Side-chain changes in a minibinder against an HTH-type transcriptional regulator

A tryptophan, the only one in the target sequence, sits among the largely nonpolar helices that form this site on an HTH-type transcriptional regulator. A 66-residue minibinder lays two helices against the site. All structures and binding effects described here come from computation rather than measurement.

Target: MGDDNMNEVMREVLDSLAKIGKQWGIGESVGRVLGFLLFKSCPVTQREIEEGTGYSRGLISRSLGKLRKGPMIRVEREGREIRYSINTSLTESFGDLLKRFLADDIKPMIELLSTSLDKIGDAKVKETFTAMLHEYRKLKLAVLIFSRIMDELNMMPIDIEEGNVEEVAKNISVKIMR

Starting binder: PPETPGERTVRRAEAIVTILRNFVRIAELKRRIRDGSVSDEQREEYRFQLKIAQALLAMAINLAYQ

Predicted complex (target, then binder):
């Protein structure tokens, strides 16, 4: 297996992730840096990221700055050297996102819709808002249940094996029902 | 131009759907990688697909946090 062939494959994948990052609006450089960190599978320095991506020091610094505002990277200090890696606690991060979505987006919309109903005189408009409110309450319930599932997963031992996945799922279902 | 609250909600909802899709794909790829009947070449292809799915997951989480 040649090192040149593996490096070329990785470069093509990183180019694709950069394009997706641009398309999704998080940025071309952010997409490439995330991809690089994931493919390395170990903590790396900023210089290693510069060498691996071909980006300037300034661009990498800005990209890492954007990434540090979210939960996706871990920053570790080894002496005077800083190393970056992908955060392995993705289920915890997703659980936090669900709680934020509930608090910042769902609950305020429910409150807005419910308080607006008192101000609506047109019966057909009121009926529409009532239907929207009911749909948002269903969404709230679904997100609350999913958030509790993620909380239970985050409390489990890290060594869940394929052979006991169904047993674990049953135990979680029992816990969220009580 | 600043994003409206409604636009933020749509973005986060779409990101959450992408997150869920990639969680499922990652689980499926891990099962295929452990399958003893696949060839070494096919298993290596699944490992590359797994890394791509993990990258998409990380990007979707980052998008939702903004």
């Amino acid at each position: 297996m040649g090192d040149d062939n593996m490096n070329e494959v990785m470069r093509e994948v990183l180019d694709s992730l950069a394009k997706i990052g641009k398309q999704w609006g998080i940025g071309e450089s952010v997409g490439r840096v995330l991809g690089f960190l994931l493919f390395k599978s170990c903590p790396v320095t900023q210089r290693e990221i510069e060498e691996g991506t071909g980006y300037s020091r300034g661009l990498i610094s800005r990209s890492l700055g954007k990434l540090r505002k979210g939960p996706m990277i871990r920053v570790e200090r080894e002496g005077r050297e800083i190393r970056y890696s992908i955060n392995t606690s993705l289920t915890e991060s997703f659980g936090d996102l669900l709680k934020r979505f509930l608090a910042d987006d769902i609950k305020p919309m429910i409150e807005l819709l419910s308080t607006s109903l008192d101000k609506i005189g047109d019966a057909k408009v009121k009926e529409t808002f009532t239907a929207m409110l009911h749909e948002y309450r269903k969404l709230k319930l679904a997100v609350l249940i999913f958030s509790r599932i993620m909380d239970e997963l985050n409390m489990m031992p890290i060594d869940i094996e394929e052979g006991n996945v169904e047993e674990v799922a049953k135990n979680i279902s029992v816990k969220i029902m009580r | 131009p600043p994003e409206t609250p409604g636009e933020r909600t749509v973005r986060r909802a779409e990101a959450i759907v992408t997150i869920l899709r990639n969680f499922v794909r990652i689980a499926e790829l891990k099962r295929r990688i452990r399958d003893g009947s696949v060839s070494d070449e096919q298993r290596e292809e699944y490992r590359f697909q797994l890394k791509i799915a993990q990258a998409l997951l990380a990007m979707a989480i980052n998008l939702a946090y903004q």

Mutations always refer to the binder, and each variant is compared with its parent, the best design up to that point.

Binder Tyr65, in helix 2, rests against target Pro71, Leu97 and Arg100. Would one anticipate that p.Tyr65Leu binds less well than the parent?

Prediction: Yes, weaker binding is anticipated. The variant cannot be placed reliably on the target, so its contacts offer no explanation.

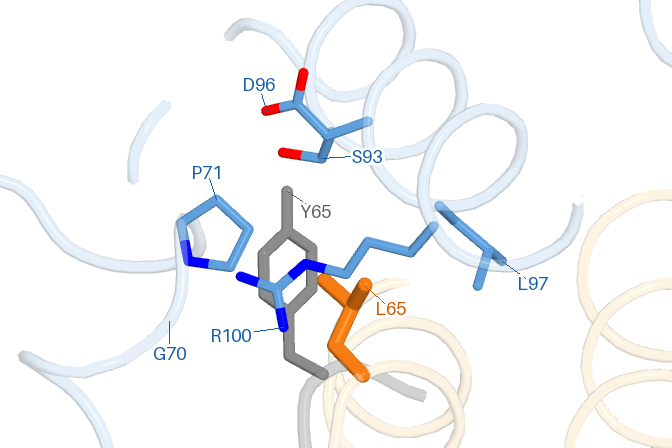
The p.Tyr65Leu site, with the old side chain in gray, the new in orange, and target residues including Pro71, Leu97 and Arg100 in blue. Here and below, any dashes link polar atoms that lie close in one sampled model; the text counts only contacts that most of the models share.

Binder Ala64, in helix 2, lies against target Leu97. How would you characterise the computed outcome of p.Ala64Gly?

Prediction: Binding improves, and this variant becomes the parent. Gly64 only grazes Leu97, while binder Ile61 gains contact with target Ser93. Removing the methyl group may let the helix settle more favorably.

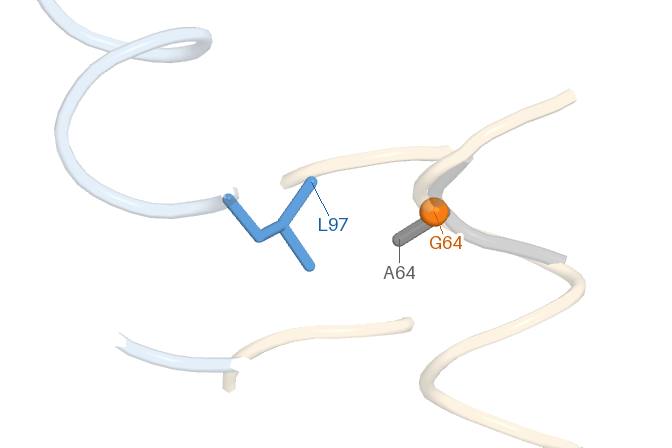
The p.Ala64Gly site beside target Leu97.

Binder Lys30 has no steady partner, Gln54 touches target Leu38, and Tyr65 now meets target Pro71, Asp96, Leu97 and Arg100 while hydrogen-bonding to the Ser93 backbone. How are p.Lys30Gln, p.Gln54Lys and p.Tyr65Leu together expected to alter the interaction?

Prediction: The interaction is diminished. Neither Gln30 nor Lys54 engages the target steadily, and Leu65 meets target Leu97, Arg100 and Phe101. Losing the Leu38 contact or the tyrosine's hydrogen bond could each contribute.

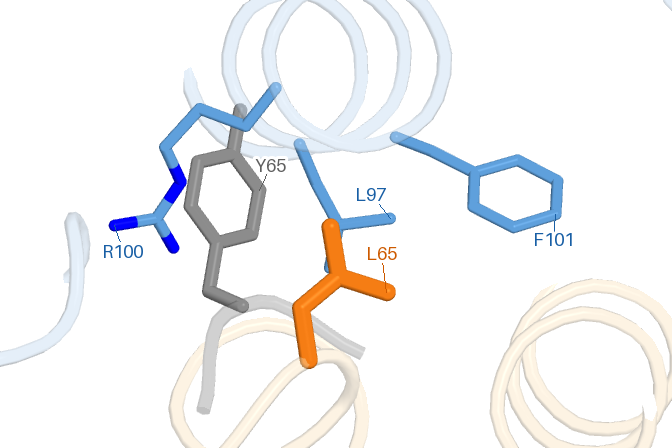
The p.Tyr65Leu site with target Leu97, Arg100 and Phe101, the old binder overlaid on the new pose.

Binder Ala13, in helix 1, just brushes target Phe101. Does p.Ala13Lys lose predicted affinity?

Prediction: No, affinity is roughly preserved, and the parent keeps Ala13. Lys13 leans on Phe101 and binder Gln66 reaches target Ile26, but these added contacts bring no evident benefit.

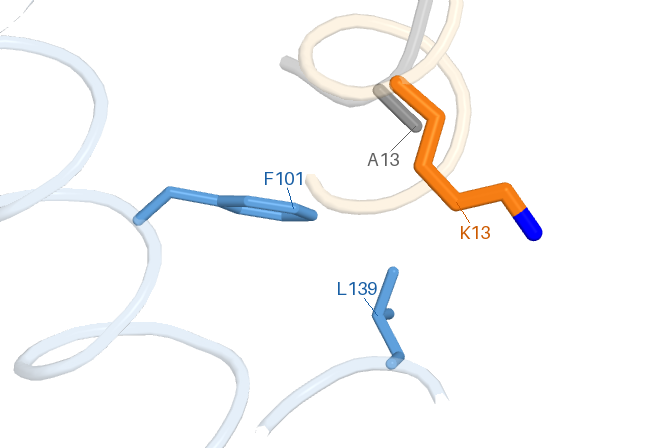
The p.Ala13Lys site with target Phe101 and Leu139.

Binder Ile61, in helix 2, nestles among target Met72, Leu90 and Ser93. Might p.Ile61Ala make a weaker binder in the model?

Prediction: Yes, a far weaker one, with no dependable bound arrangement. A methyl group probably cannot fill the space that isoleucine occupies.

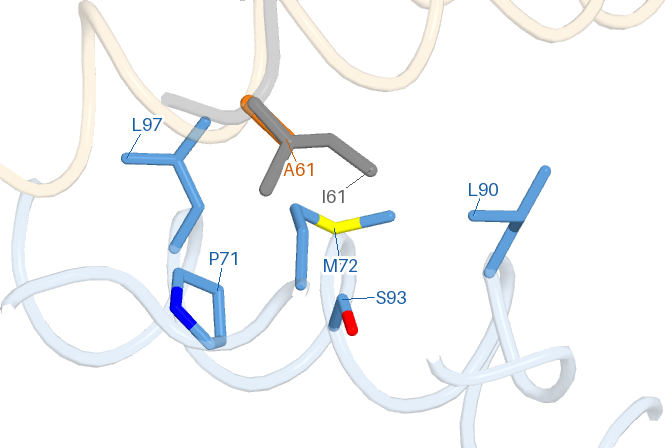
The p.Ile61Ala site with target residues including Met72, Leu90 and Ser93.

Binder Arg31, in helix 1, skims target Glu162, and Ile61 has the partners just described. Would one anticipate poorer binding from p.Arg31Phe with p.Ile61Leu?

Prediction: Yes, weaker binding is anticipated. Phe31 finds no steady partner, Leu61 trades target Leu90 for Phe94, and binder Ala60 leaves target Trp24. Side-chain shape may matter at position 61, although the two mutations cannot be judged separately.

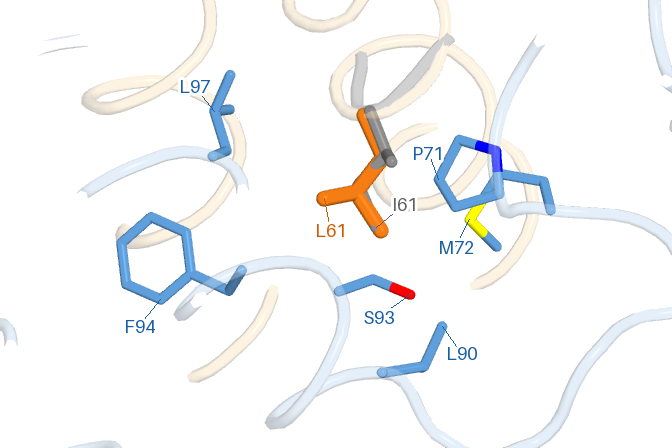
The p.Ile61Leu site with target residues including Met72, Leu90, Ser93 and Phe94.

In helix 2, binder Glu44 scarcely reaches target Met6, and Leu63 rests on target Ile26. How would you characterise the computed outcome of p.Glu44Ala with p.Leu63Arg?

Prediction: Binding improves, and both mutations are carried forward. Ala44 makes no lasting contact, whereas Arg63 lies against target Trp24 as well as Ile26. Arginine's long chain and flat, charged tip plausibly suit the aromatic ring.

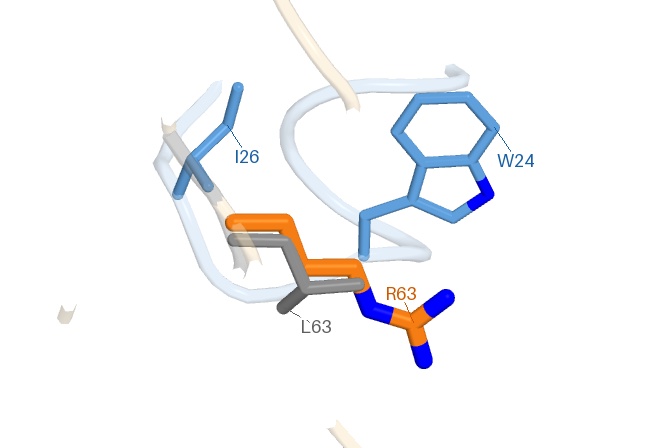
The p.Leu63Arg site with target Trp24 and Ile26.

Binder Ala44 has no steady target partner. How is the reversal p.Ala44Glu expected to alter the interaction?

Prediction: The interaction is essentially unaltered, and the parent keeps Ala44. The restored glutamate also lacks a steady partner, and its neutral effect points to Arg63 as the source of the preceding gain.

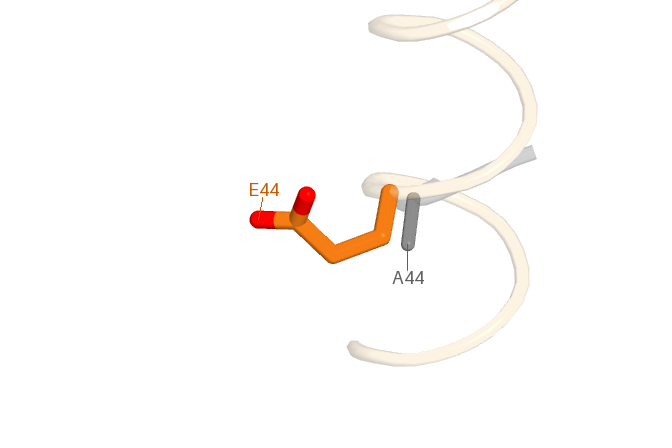
The p.Ala44Glu site, with no target residue near enough to be drawn.

Binder Leu57, in helix 2, presses on target Leu90. Does p.Leu57Ala lose predicted affinity?

Prediction: No, it gains affinity and becomes the parent. Ala57 hardly reaches Leu90, binder Arg12 gains contact with target Arg100, and binder Tyr65 loses its hydrogen bond to target Ser93. The smaller side chain may relieve crowding and let the binder shift.

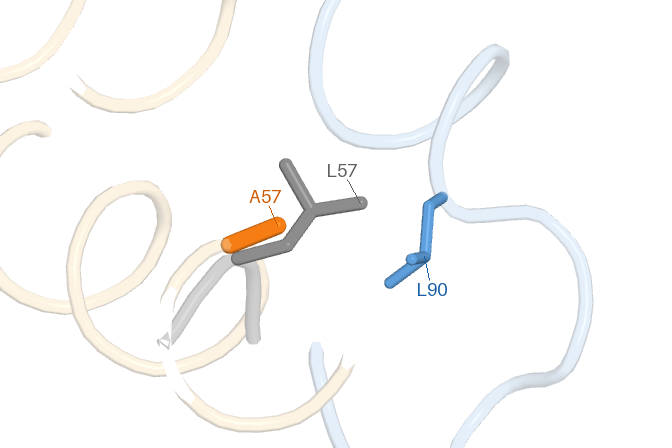
The p.Leu57Ala site beside target Leu90.

Binder Arg34, in helix 1, has no persistent contact with the target. Might p.Arg34Lys make a weaker binder in the model?

Prediction: Not weaker, just about equivalent, so Arg34 stays. Lys34 brushes target Glu162, and binder Phe48 picks up target Met6. Exchanging positive side chains at the margin probably changes little.

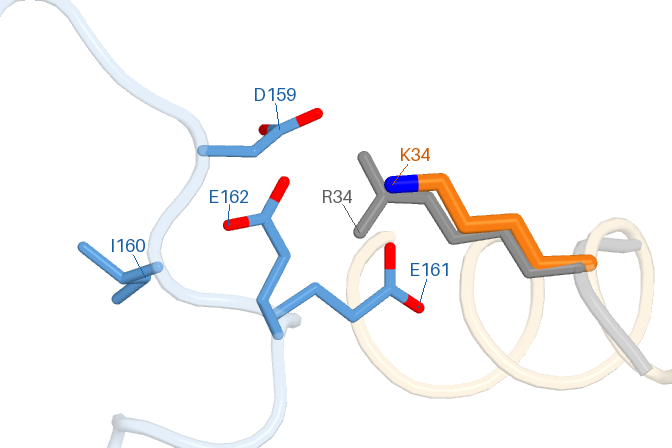
The p.Arg34Lys site with target Asp159, Ile160, Glu161 and Glu162.

Binder Ile19, in helix 1, sits against target Phe94. Would one anticipate that p.Ile19Leu binds less well than the parent?

Prediction: Yes, weaker binding is anticipated. Leu19 still meets Phe94, but binder Arg12, Phe23 and Ala60 lose their packing against target Arg100, Thr91 and Trp24, respectively. Moving the side-chain branch may disturb the seating of both helices.

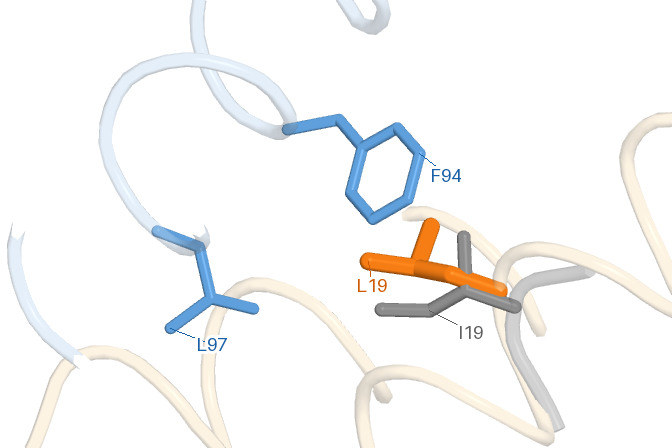
The p.Ile19Leu site with target Phe94 and Leu97.

Binder Arg12, in helix 1, forms salt bridges with target Asp104 and Asp105 and touches Phe101 and the like-charged Arg100. How would you characterise the computed outcome of p.Arg12Phe?

Prediction: Binding is about unchanged, and Arg12 stays. Phe12 contacts target Leu97, Arg100, Phe101 and Asp105. Among other shifts, binder Thr9 gains a hydrogen bond to target Tyr136, while binder Arg8 loses one to target Asp104. New packing and relief of charge repulsion may offset the lost salt bridges.

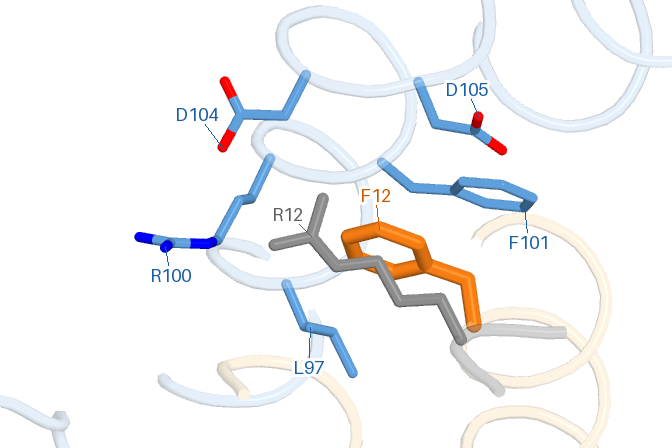
The p.Arg12Phe site with target Leu97, Arg100, Phe101, Asp104 and Asp105.

Binder Lys51, in helix 2, touches target Leu38 and Phe39 and hydrogen-bonds to Ser41 and the Leu38 backbone. Binder Ile61 meets target Met72, Leu90 and Ser93. How are p.Lys51Ile and p.Ile61Thr together expected to alter the interaction?

Prediction: The interaction is greatly diminished. Ile51 touches target Val13 instead, Thr61 meets target Pro71 and Met72, and binder Phe48 leaves target Val9 and Phe39. The lost hydrogen bonds and the smaller, more polar residue at position 61 may both contribute.

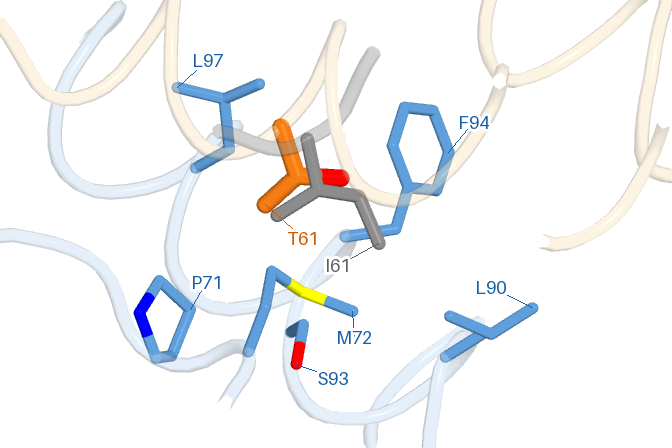
The p.Ile61Thr site with target residues including Pro71, Met72, Leu90 and Ser93.

Binder Ala15, in helix 1, has no steady partner. In helix 2, Asn62 skims target Ile26, Val30, Leu34, Leu67 and Met72, while Tyr65 rests on target Pro71, Asp96, Leu97 and Arg100. Does combining p.Ala15Ser, p.Asn62Val and p.Tyr65Leu cost predicted affinity?

Prediction: No, affinity rises, and all three are carried forward. Ser15 grazes target Leu97, and Val62 settles against target Ile26 and Met72. Leu65 contacts target Pro71, Leu97 and Arg100, its backbone hydrogen-bonding to Arg100, and binder Gln66 hydrogen-bonds to the backbone of target Gly25. Valine plausibly suits its nonpolar surroundings better than asparagine, but no variant isolates it. Leu65, unfavorable alone in the starting binder, may depend on its neighbors or simply be outweighed here.

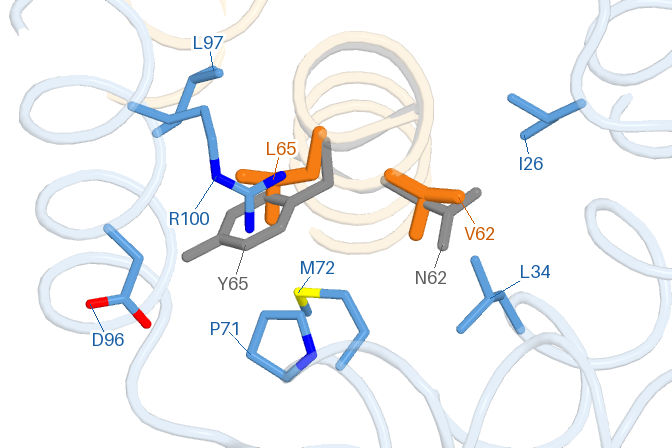
The p.Tyr65Leu and p.Asn62Val sites with target residues including Ile26, Pro71, Met72, Leu97 and Arg100.

Binder Ile61 still sits among target Met72, Leu90 and Ser93. Might p.Ile61Asp make a weaker binder in the model?

Prediction: Yes, a far weaker one. Asp61 touches and hydrogen-bonds to Ser93 but gives up Met72 and Leu90, and binder Val62 also loses Met72. The new bond probably cannot repay the cost of placing a charge in mostly nonpolar surroundings.

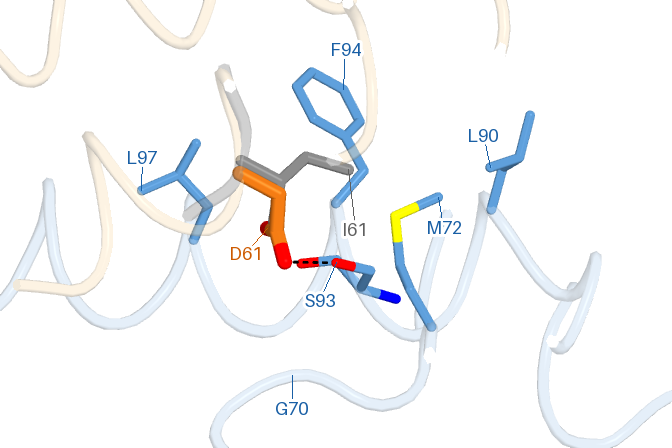
The p.Ile61Asp site with target residues including Met72, Leu90 and Ser93.

The best design overall carries p.Ala15Ser, p.Glu44Ala, p.Leu57Ala, p.Asn62Val, p.Leu63Arg, p.Ala64Gly and p.Tyr65Leu. It is predicted to bind far better than the starting binder, with a confidently modelled interface.

Best design: PPETPGERTVRRAESIVTILRNFVRIAELKRRIRDGSVSDEQRAEYRFQLKIAQALAAMAIVRGLQ

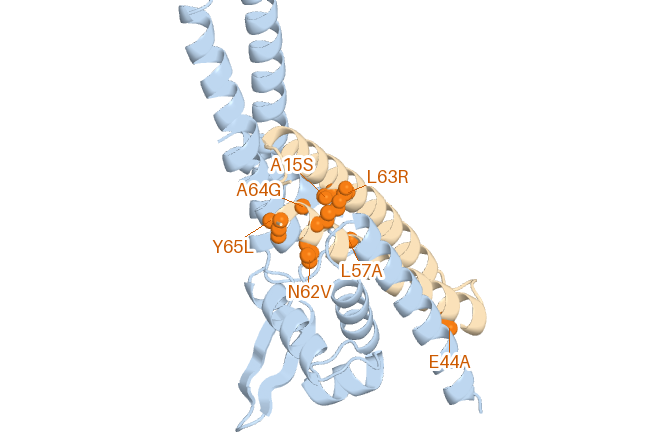
The whole complex, with the target in pale blue, the binder in pale orange and side chains that differ from the start as orange spheres.

Against this target, the predictions favor a broad nonpolar face with polar contacts at its edges. In helix 1, binder Ile16, Ile19, Leu20 and Phe23 gather around target Phe94, with isoleucine preferred to leucine at position 19. Binder Arg8, Thr9 and Arg12 engage the acidic patch at target Asp104 and Asp105, though phenylalanine serves about as well at position 12. In helix 2, binder Phe48 and Lys51 meet target Phe39, and binder Met59 lies among target Leu17, Ile20, Trp24 and Leu34, although none of these binder positions is varied alone.

Further along helix 2, the predictions favor isoleucine at position 61, small residues at 57 and 64, and arginine at 63 against target Trp24. Val62 and Leu65 are supported only as a set with Ser15. They argue most strongly against shrinking binder Ile61 or making it acidic, and they suggest caution about replacing Lys51 and little to gain from the peripheral swaps at positions 13, 34 and 44.